# Editing an antibody against an XRE-family regulator

The target is the XRE-family HTH domain of a DNA-binding transcriptional regulator from Bacillota.

Target sequence: MKANKLLDLREDKNLTQADIAKTLNVNQTTYSRYERGDINIPLDILIKMALFFNTSIDYILNLTNEKKPYKRKR

Starting antibody Fv, numbered sequentially along each chain: VH: QVQLVQSGAEVKKPGSSVKVSCKASGYTFTSYRIHWVRQAPGQGLEWIGYISPSYGSTEYNQKFKDKATITADESTNTAYMELSSLRSEDTAVYYCARQDRALLYWGQGTLVTVSS VL: DIQMTQSPSTLSASVGDRVTITCSASSSINFLHWYQQKPGKAPKLLIYTNSNLQSGVPARFSGSGSGTEFTLTISSLQPDDFATYYCHQNNSLPWTFGQGTKVEVK

Predicted complex (target, then binder):
């Protein structure tokens, strides 16, 4: 199973899965599945995650260790 | 209900090693960090480090970086902490705890006694 | 490292007393937690994130403070409250605890 950084991003903000699920407007059980990698994350949810955590999609998907996002469009 | 059950007390000689286990149940093991905290007799709490079981990443208190090795086995829902090169100063109760904001769920503790 | 300093180290009190324990951080933090520990037992979470009462903890416990100064208050001490109390920060690595405050019978 491919890991993602969602657990670390959540815990570093001192948030529960329920807290994040509310922010993303998804069921907590659905968020839990995203975090475990049991289902694919929809692109609109990935965008919300990247904005909320102020990080890149690459970081969320464990493709880089660089947490700072790339400069975003104007 | 969330439970963390630790392995039993150990008596060890100086220079040896010990591996303490922490078996988790009642929740999704890979969704939460497991931390290790020690308490020497009559003393306060010291944070050792944690593991993120989903991909095995660890963070250590620099004080314990060369003393402790934290691992996890996802197939058995068990976290481990190995202490190497034991000295009398390593005598303490060692706790595992699950992070959920703070440390809400704790194991019962494992006494490690290092005596010559 | 962020040092956490508790005051007092030991406090003698009677049932019914209002008890106040303070915790000072060497630099500003956002996440401060309080634990109770009785001899031979694991710590028990009382207050998380400065002022939030953990489920199942009696309402006589409260937490307050921000920045570098934090307080745990027991409004009317009960026999079950004689224990050692620890503050804890998980804002920065390494996580650090205060040295503890023992609340004992007068």
């Amino acid at each position: 199973m491919k890991a993602n950084k969602l657990l670390d991003l959540r815990e570093d903000k001192n948030l529960t899965q329920a807290d994040i699920a509310k922010t993303l407007n998804v069921n907590q059980t659905t968020y839990s599945r995203y975090e475990r990698g049991d289902i694919n994350i929809p692109l609109d949810i990935l965008i919300k995650m990247a904005l909320f955590f102020n990080t890149s999609i690459d970081y969320i998907l464990n493709l880089t260790n660089e947490k700072k996002p790339y400069k975003r469009k104007r | 209900q969330v439970q963390l059950v630790q392995s039993g007390a150990e008596v060890k000689k100086p220079g040896s090693s010990v591996k303490v286990s922490c078996k988790a149940s009642g929740y999704t093991f890979t969704s939460y960090r497991i931390h290790w905290v020690r308490q020497a007799p009559g003393q306060g709490l010291e944070w050792i480090g944690y593991i993120s079981p989903s991909y095995g990443s660890t963070e250590y208190n620099q004080k314990f970086k060369d003393k402790a090795t934290i691992t996890a086995d996802e197939s058995t829902n068990t976290a481990y902490m190995e202490l190497s090169s034991l000295r009398s100063e390593d005598t303490a109760v060692y706790y595992c705890a699950r992070q959920d904001r703070a440390l809400l769920y704790w194991g019962q503790g494992t006494l490690v006694t290092v005596s010559s | 490292d962020i040092q956490m300093t508790q005051s007092p180290s030991t406090l003698s009190a009677s049932v019914g007393d209002r008890v106040t324990i303070t915790c000072s951080a060497s630099s500003s933090i956002n996440f401060l937690h309080w634990y109770q520990q009785k001899p031979g037992k694991a710590p028990k979470l009382l207050i998380y994130t400065n002022s939030n009462l953990q489920s199942g903890v009696p309402a006589r416990f409260s937490g307050s403070g921000s920045g570098t100064e934090f307080t745990l208050t027991i409004s009317s001490l009960q026999p079950d409250d004689f224990a050692t109390y620890y503050c804890h920060q998980n804002n920065s690595l390494p996580w650090t605890f205060g040295q503890g405050t023992k609340v004992e019978v007068k």

All structures here are predicted, and the binding outcomes are computed from them rather than measured.

## 1. Heavy-chain p.Ser52Arg and p.Arg101Ser

With p.Ser52Arg and p.Arg101Ser, predicted binding comes out far weaker than for the starting antibody, which remains the working design. Originally, Ser52 in CDR-H2 hydrogen-bonds to target Asp8, while Arg101 in CDR-H3 rests against target Thr16 and forms a salt bridge with Asp19. The mutant has no reliable pose, and either edit could be responsible.

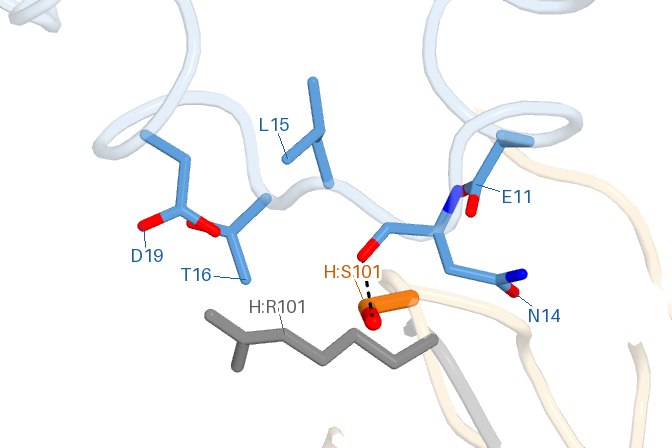
Heavy-chain p.Arg101Ser near target Thr16 and Asp19, with the old side chain gray, the new one orange and target residues blue. Each close-up shows one of several predicted models, with close polar atoms joined by dashes; the description keeps to bonds found in a majority of the models.

## 2. Heavy-chain p.Tyr55Arg

Predicted binding for p.Tyr55Arg is level with the working design, so the edit is not kept. Tyr55 in CDR-H2 lies against target Ala3 and hydrogen-bonds to Asp8. Arginine makes a salt bridge with Asp8 instead, perhaps offsetting the lost packing. Heavy-chain Arg33 also loses touch with target Leu7.

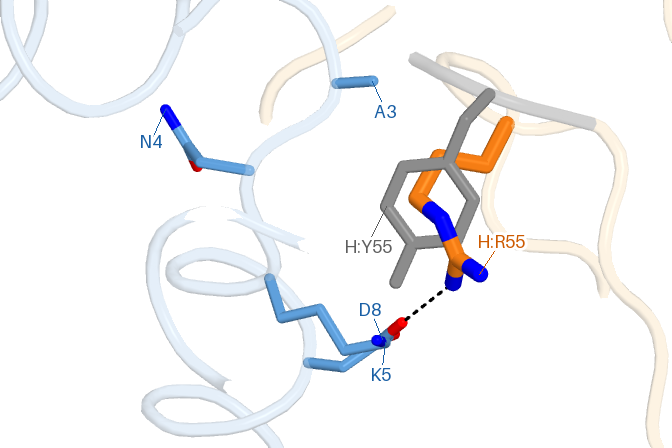
Heavy-chain p.Tyr55Arg with target Ala3 and Asp8.

## 3. Heavy-chain p.Asp100Ser and p.Arg101Lys

Computed against the working design, p.Asp100Ser with p.Arg101Lys is flat for binding, and neither is adopted. CDR-H3 position 100 only grazes target Thr16 either way. Lys101 preserves the contact with target Thr16 and the salt bridge to Asp19, and also reaches Asn14. Either long, positive side chain seems to serve here.

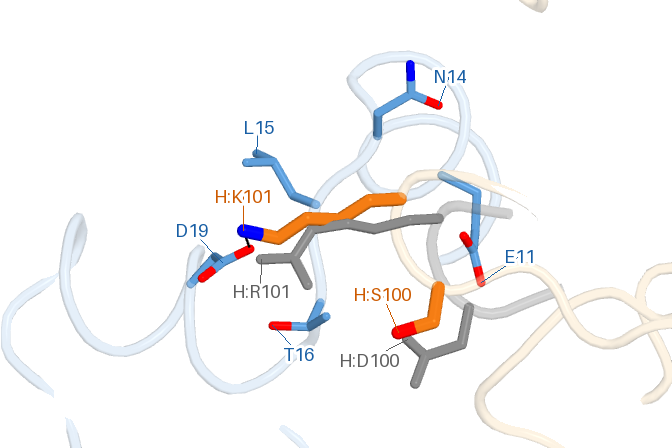
Heavy-chain p.Arg101Lys and p.Asp100Ser with target Asn14, Thr16 and Asp19.

## 4. Light-chain p.Phe31Tyr

The model says p.Phe31Tyr leaves binding about the same, so phenylalanine stays. Phe31 in CDR-L1 leans on target Lys13 and Asn14, whereas tyrosine keeps only Asn14. Its added hydroxyl finds no hydrogen-bond partner on the target.

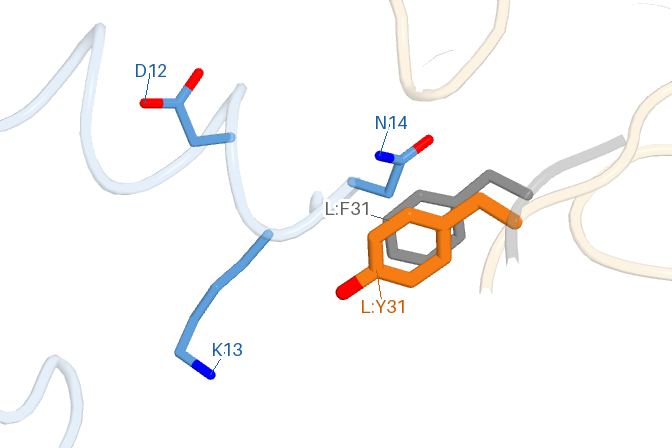
Light-chain p.Phe31Tyr with target Lys13 and Asn14.

## 5. Heavy-chain p.Ser52Trp

With p.Ser52Trp, predicted binding is much weaker, and the edit is dropped. Serine's hydrogen bond to target Asp8 gives way to an uncertain pose. Tryptophan, like the earlier arginine, may be too large to fit beside this target helix.

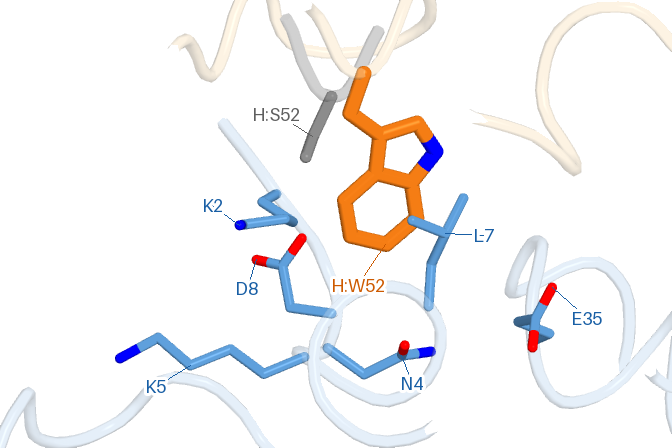
Heavy-chain p.Ser52Trp with target Leu7 and Asp8.

## 6. Heavy-chain p.Arg33Thr

For p.Arg33Thr, the computed result is a large loss of binding, so arginine stays. Arg33 in CDR-H1 lies along target Leu7, Asp8 and Glu11, forming salt bridges with Asp8 and Asp12. The mutant cannot be placed with confidence. Short, neutral threonine presumably lacks the reach and charge this acidic helix face calls for.

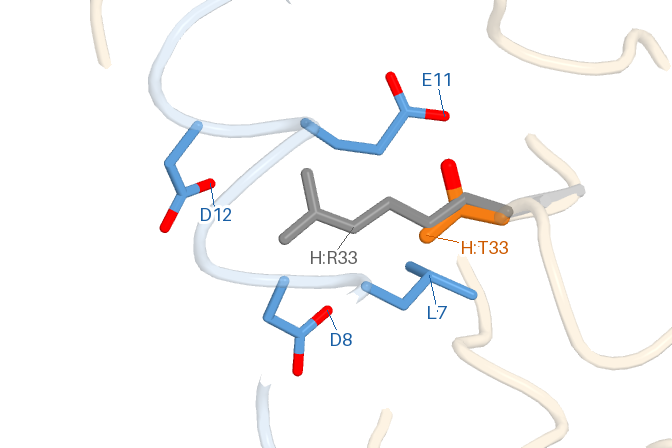
Heavy-chain p.Arg33Thr, laid onto the earlier design's pose, with target Leu7, Asp8, Glu11 and Asp12.

## 7. Heavy-chain p.Ser31Leu and p.Arg101Tyr

Together, p.Ser31Leu and p.Arg101Tyr compute as negative for binding, and both are discarded. Ser31 in CDR-H1 hydrogen-bonds to target Gln17 and, through its own backbone, to target Arg10. Leucine has no hydroxyl, and tyrosine cannot make Arg101's salt bridge to target Asp19. No dependable pose emerges, and the two effects cannot be separated.

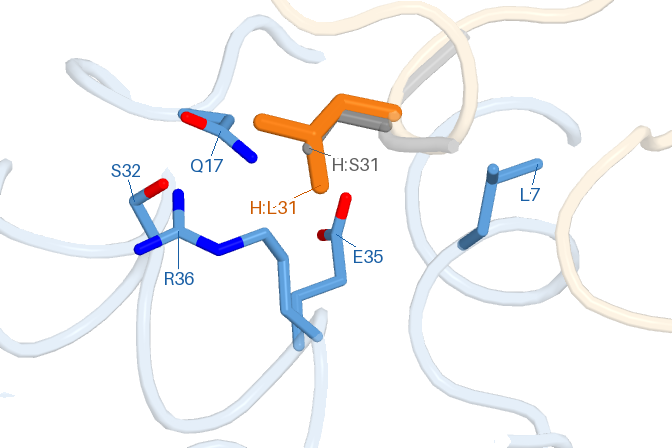
Heavy-chain p.Ser31Leu with target Gln17 and Arg36.

## 8. Heavy-chain p.Arg101Phe

The model says p.Arg101Phe greatly weakens the interface, leaving the working design unchanged. The pose is again unresolved, but this time position 101 is changed alone. A ring might still cover target Thr16 but offers Asp19 no charge, suggesting that the salt bridge is what matters.

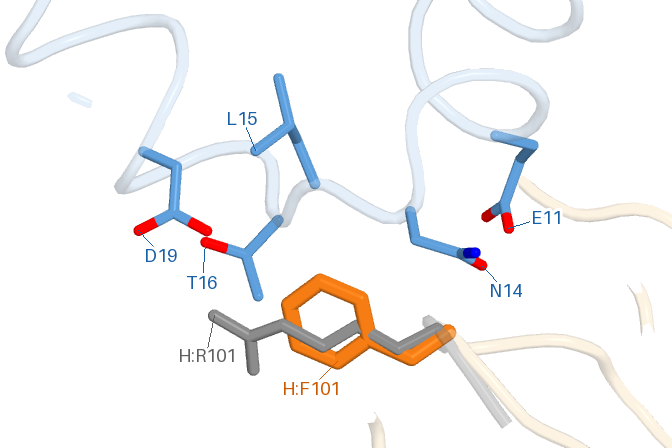
Heavy-chain p.Arg101Phe with target Thr16 and Asp19.

## 9. Heavy-chain p.Ser31Thr

With p.Ser31Thr, predicted binding is about equal to the working design, which keeps its serine. Threonine retains the backbone hydrogen bond to target Arg10 but loses the bond to Gln17. It also settles against target Arg36 as heavy-chain Thr28 lets go of that residue, in what looks like an even trade.

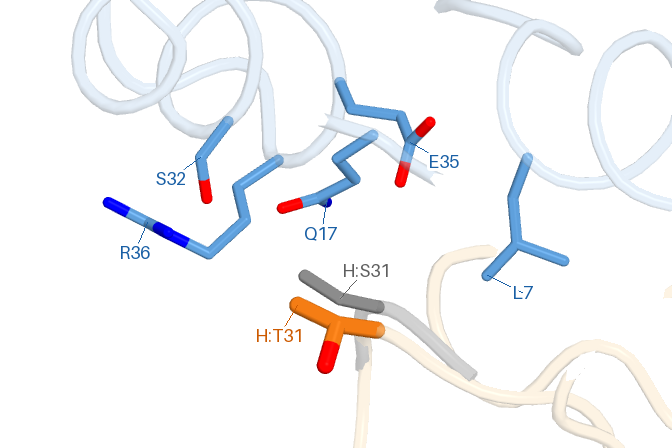
Heavy-chain p.Ser31Thr with target Gln17 and Arg36.

## 10. Heavy-chain p.Tyr55Lys and p.Gln99Glu

For p.Tyr55Lys with p.Gln99Glu, the result is a steep predicted loss, and neither is kept. Tyr55 contacts target Ala3 and Asp8, and Gln99 in CDR-H3 sits against target Glu11, but the mutant has no trustworthy pose. Since position 55 tolerates arginine, repulsion between the new glutamate and target Glu11 is a plausible cause, though neither edit is tested alone.

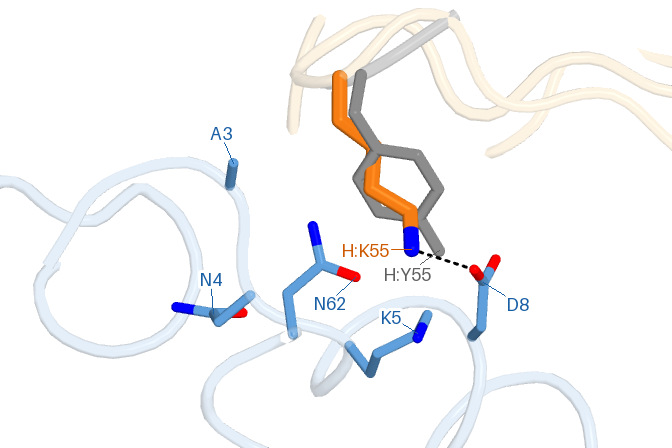
Heavy-chain p.Tyr55Lys with target Ala3 and Asp8.

## 11. Heavy-chain p.Thr30Ser and p.Arg101Leu

The pair p.Thr30Ser and p.Arg101Leu computes as strongly negative for binding and is set aside. Thr30 in CDR-H1 only brushes target Leu7 and Arg36, whereas Arg101 pairs with target Asp19. The mutant's placement is uncertain. Losing the charge at 101 would fit the phenylalanine result, although p.Thr30Ser may contribute.

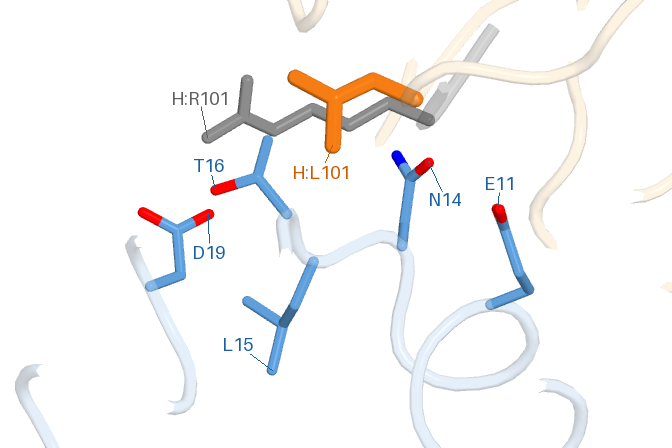
Heavy-chain p.Arg101Leu with target Thr16 and Asp19.

## 12. Heavy-chain p.Ser54Leu

The model says p.Ser54Leu greatly strengthens the interface, and this mutant becomes the working design. Ser54 in CDR-H2 has no consistent target contact. Leucine nestles against target Leu7 and Arg36, probably burying nonpolar surface on both helical residues.

Nearby contacts shift too. Heavy-chain Tyr32 gains a hydrogen bond to the backbone of target Gln17, and heavy-chain Tyr55 meets target Lys2 and bonds to the Asn4 backbone. Heavy-chain Thr28 leaves target Arg36, and heavy-chain Arg33 stops packing against target Leu7 and Asp8.

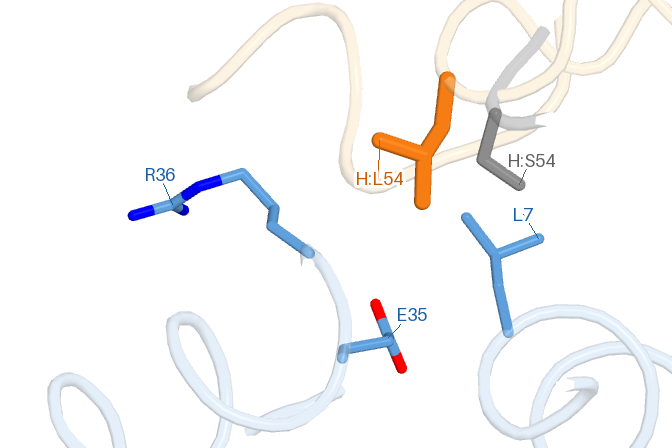
Heavy-chain p.Ser54Leu with target Leu7, Glu35 and Arg36.

## 13. Heavy-chain p.Ser52Asn

With p.Ser52Asn, predicted binding comes out stronger, and the edit joins the working design. By now Ser52 merely skims target Leu7. Asparagine presses against Leu7 and restores the hydrogen bond to target Asp8, apparently adding reach without the bulk of tryptophan or arginine. Heavy-chain Arg33 packs against target Asp8 again, and heavy-chain Tyr55 shifts its hydrogen bond from the backbone of target Asn4 to that of Ala3.

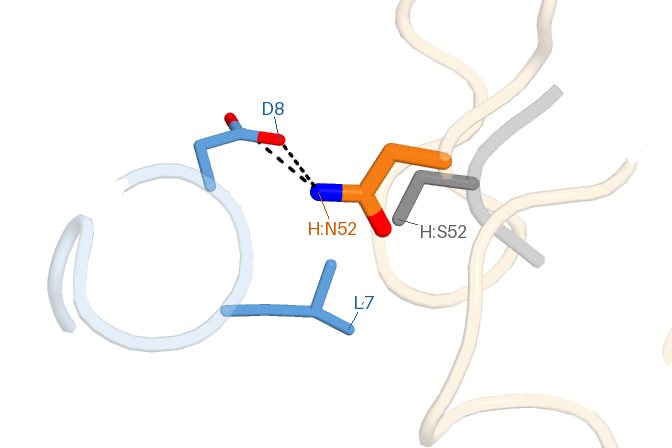
Heavy-chain p.Ser52Asn with target Leu7 and Asp8.

## 14. Heavy-chain p.Asp100Ala and light-chain p.Trp95Tyr

For heavy-chain p.Asp100Ala with light-chain p.Trp95Tyr, the result is a predicted gain, and both are carried forward. Ala100, like the aspartate, hardly reaches target Thr16. In CDR-L3, Trp95 has no stable target contact, and tyrosine just grazes target Asp12. Light-chain Phe31 regains contact with target Lys13. These small changes do not clearly explain the gain, and neither edit can take the credit alone.

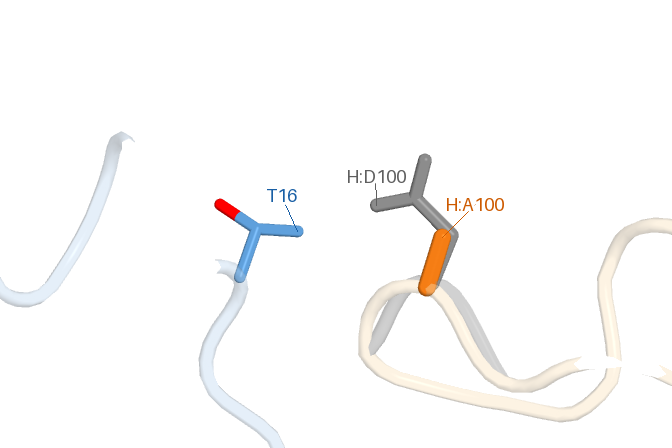
Heavy-chain p.Asp100Ala with target Thr16.

## 15. Heavy-chain p.Tyr32His

Computed against the working design, p.Tyr32His is negative for binding, so tyrosine stays. Tyr32 in CDR-H1 packs against target Arg10 and Thr16 and hydrogen-bonds to the Gln17 backbone. Histidine makes only glancing contact with target Leu7, Arg10 and Glu11, and is probably too short for the same job. New packing of heavy-chain Gln99 on target Glu11, and of heavy-chain Arg101 on target Asn14, does not compensate.

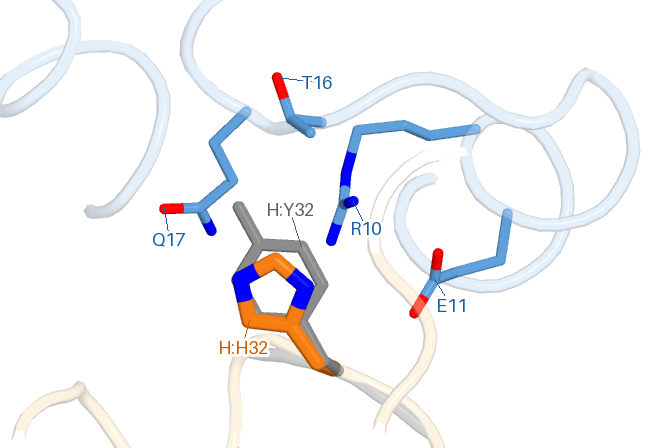
Heavy-chain p.Tyr32His with target Arg10, Glu11, Thr16 and Gln17.

## 16. Heavy-chain p.Leu54Ser

The model says p.Leu54Ser weakens the interface, so leucine is retained. Returning to serine gives up the packing against target Leu7 and Arg36, leaving only a faint touch on Leu7. That supports a direct role for the leucine, even with the later edits in place.

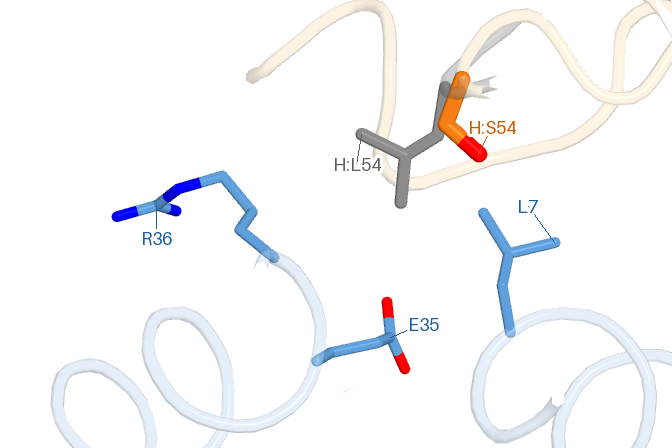
Heavy-chain p.Leu54Ser with target Leu7, Glu35 and Arg36.

## The resulting design

The overall best is mutant 14, carrying heavy-chain p.Ser52Asn, p.Ser54Leu and p.Asp100Ala, plus light-chain p.Trp95Tyr. It is predicted to bind far better than the starting antibody, with a confidently modelled interface.

Final sequence: VH: QVQLVQSGAEVKKPGSSVKVSCKASGYTFTSYRIHWVRQAPGQGLEWIGYINPLYGSTEYNQKFKDKATITADESTNTAYMELSSLRSEDTAVYYCARQARALLYWGQGTLVTVSS VL: DIQMTQSPSTLSASVGDRVTITCSASSSINFLHWYQQKPGKAPKLLIYTNSNLQSGVPARFSGSGSGTEFTLTISSLQPDDFATYYCHQNNSLPYTFGQGTKVEVK

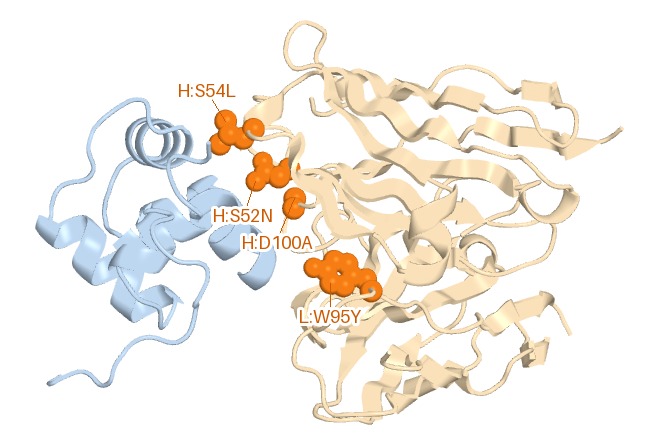
The whole final complex, with the target pale blue, the binder pale orange and side chains that differ from the start as orange spheres.

## What this target wants

The predictions favor positive charge facing the target's acidic residues: heavy-chain Arg33 for Asp8 and Asp12, and arginine or lysine at heavy-chain 101 for Asp19. They also favor leucine at heavy-chain 54 to cover target Leu7 and Arg36, a compact asparagine at heavy-chain 52 to bond with target Asp8, and tyrosine at heavy-chain 32 to reach the target's Gln17 backbone.

Around this core, heavy-chain 31 accepts serine or threonine, heavy-chain 55 tyrosine or arginine, and light-chain 31 phenylalanine or tyrosine, at least in the starting antibody. Heavy-chain Gln99 and light-chain Asn90 hydrogen-bond to target Asn14. Heavy-chain Ala100 and light-chain Tyr95 are supported only as a pair.

In the heavy chain, the predictions argue against removing the charge at 33 or 101, adding a bulky side chain at 52, or shrinking 32 or 54. More tentatively, they discourage an acid at heavy-chain 99, beside target Glu11.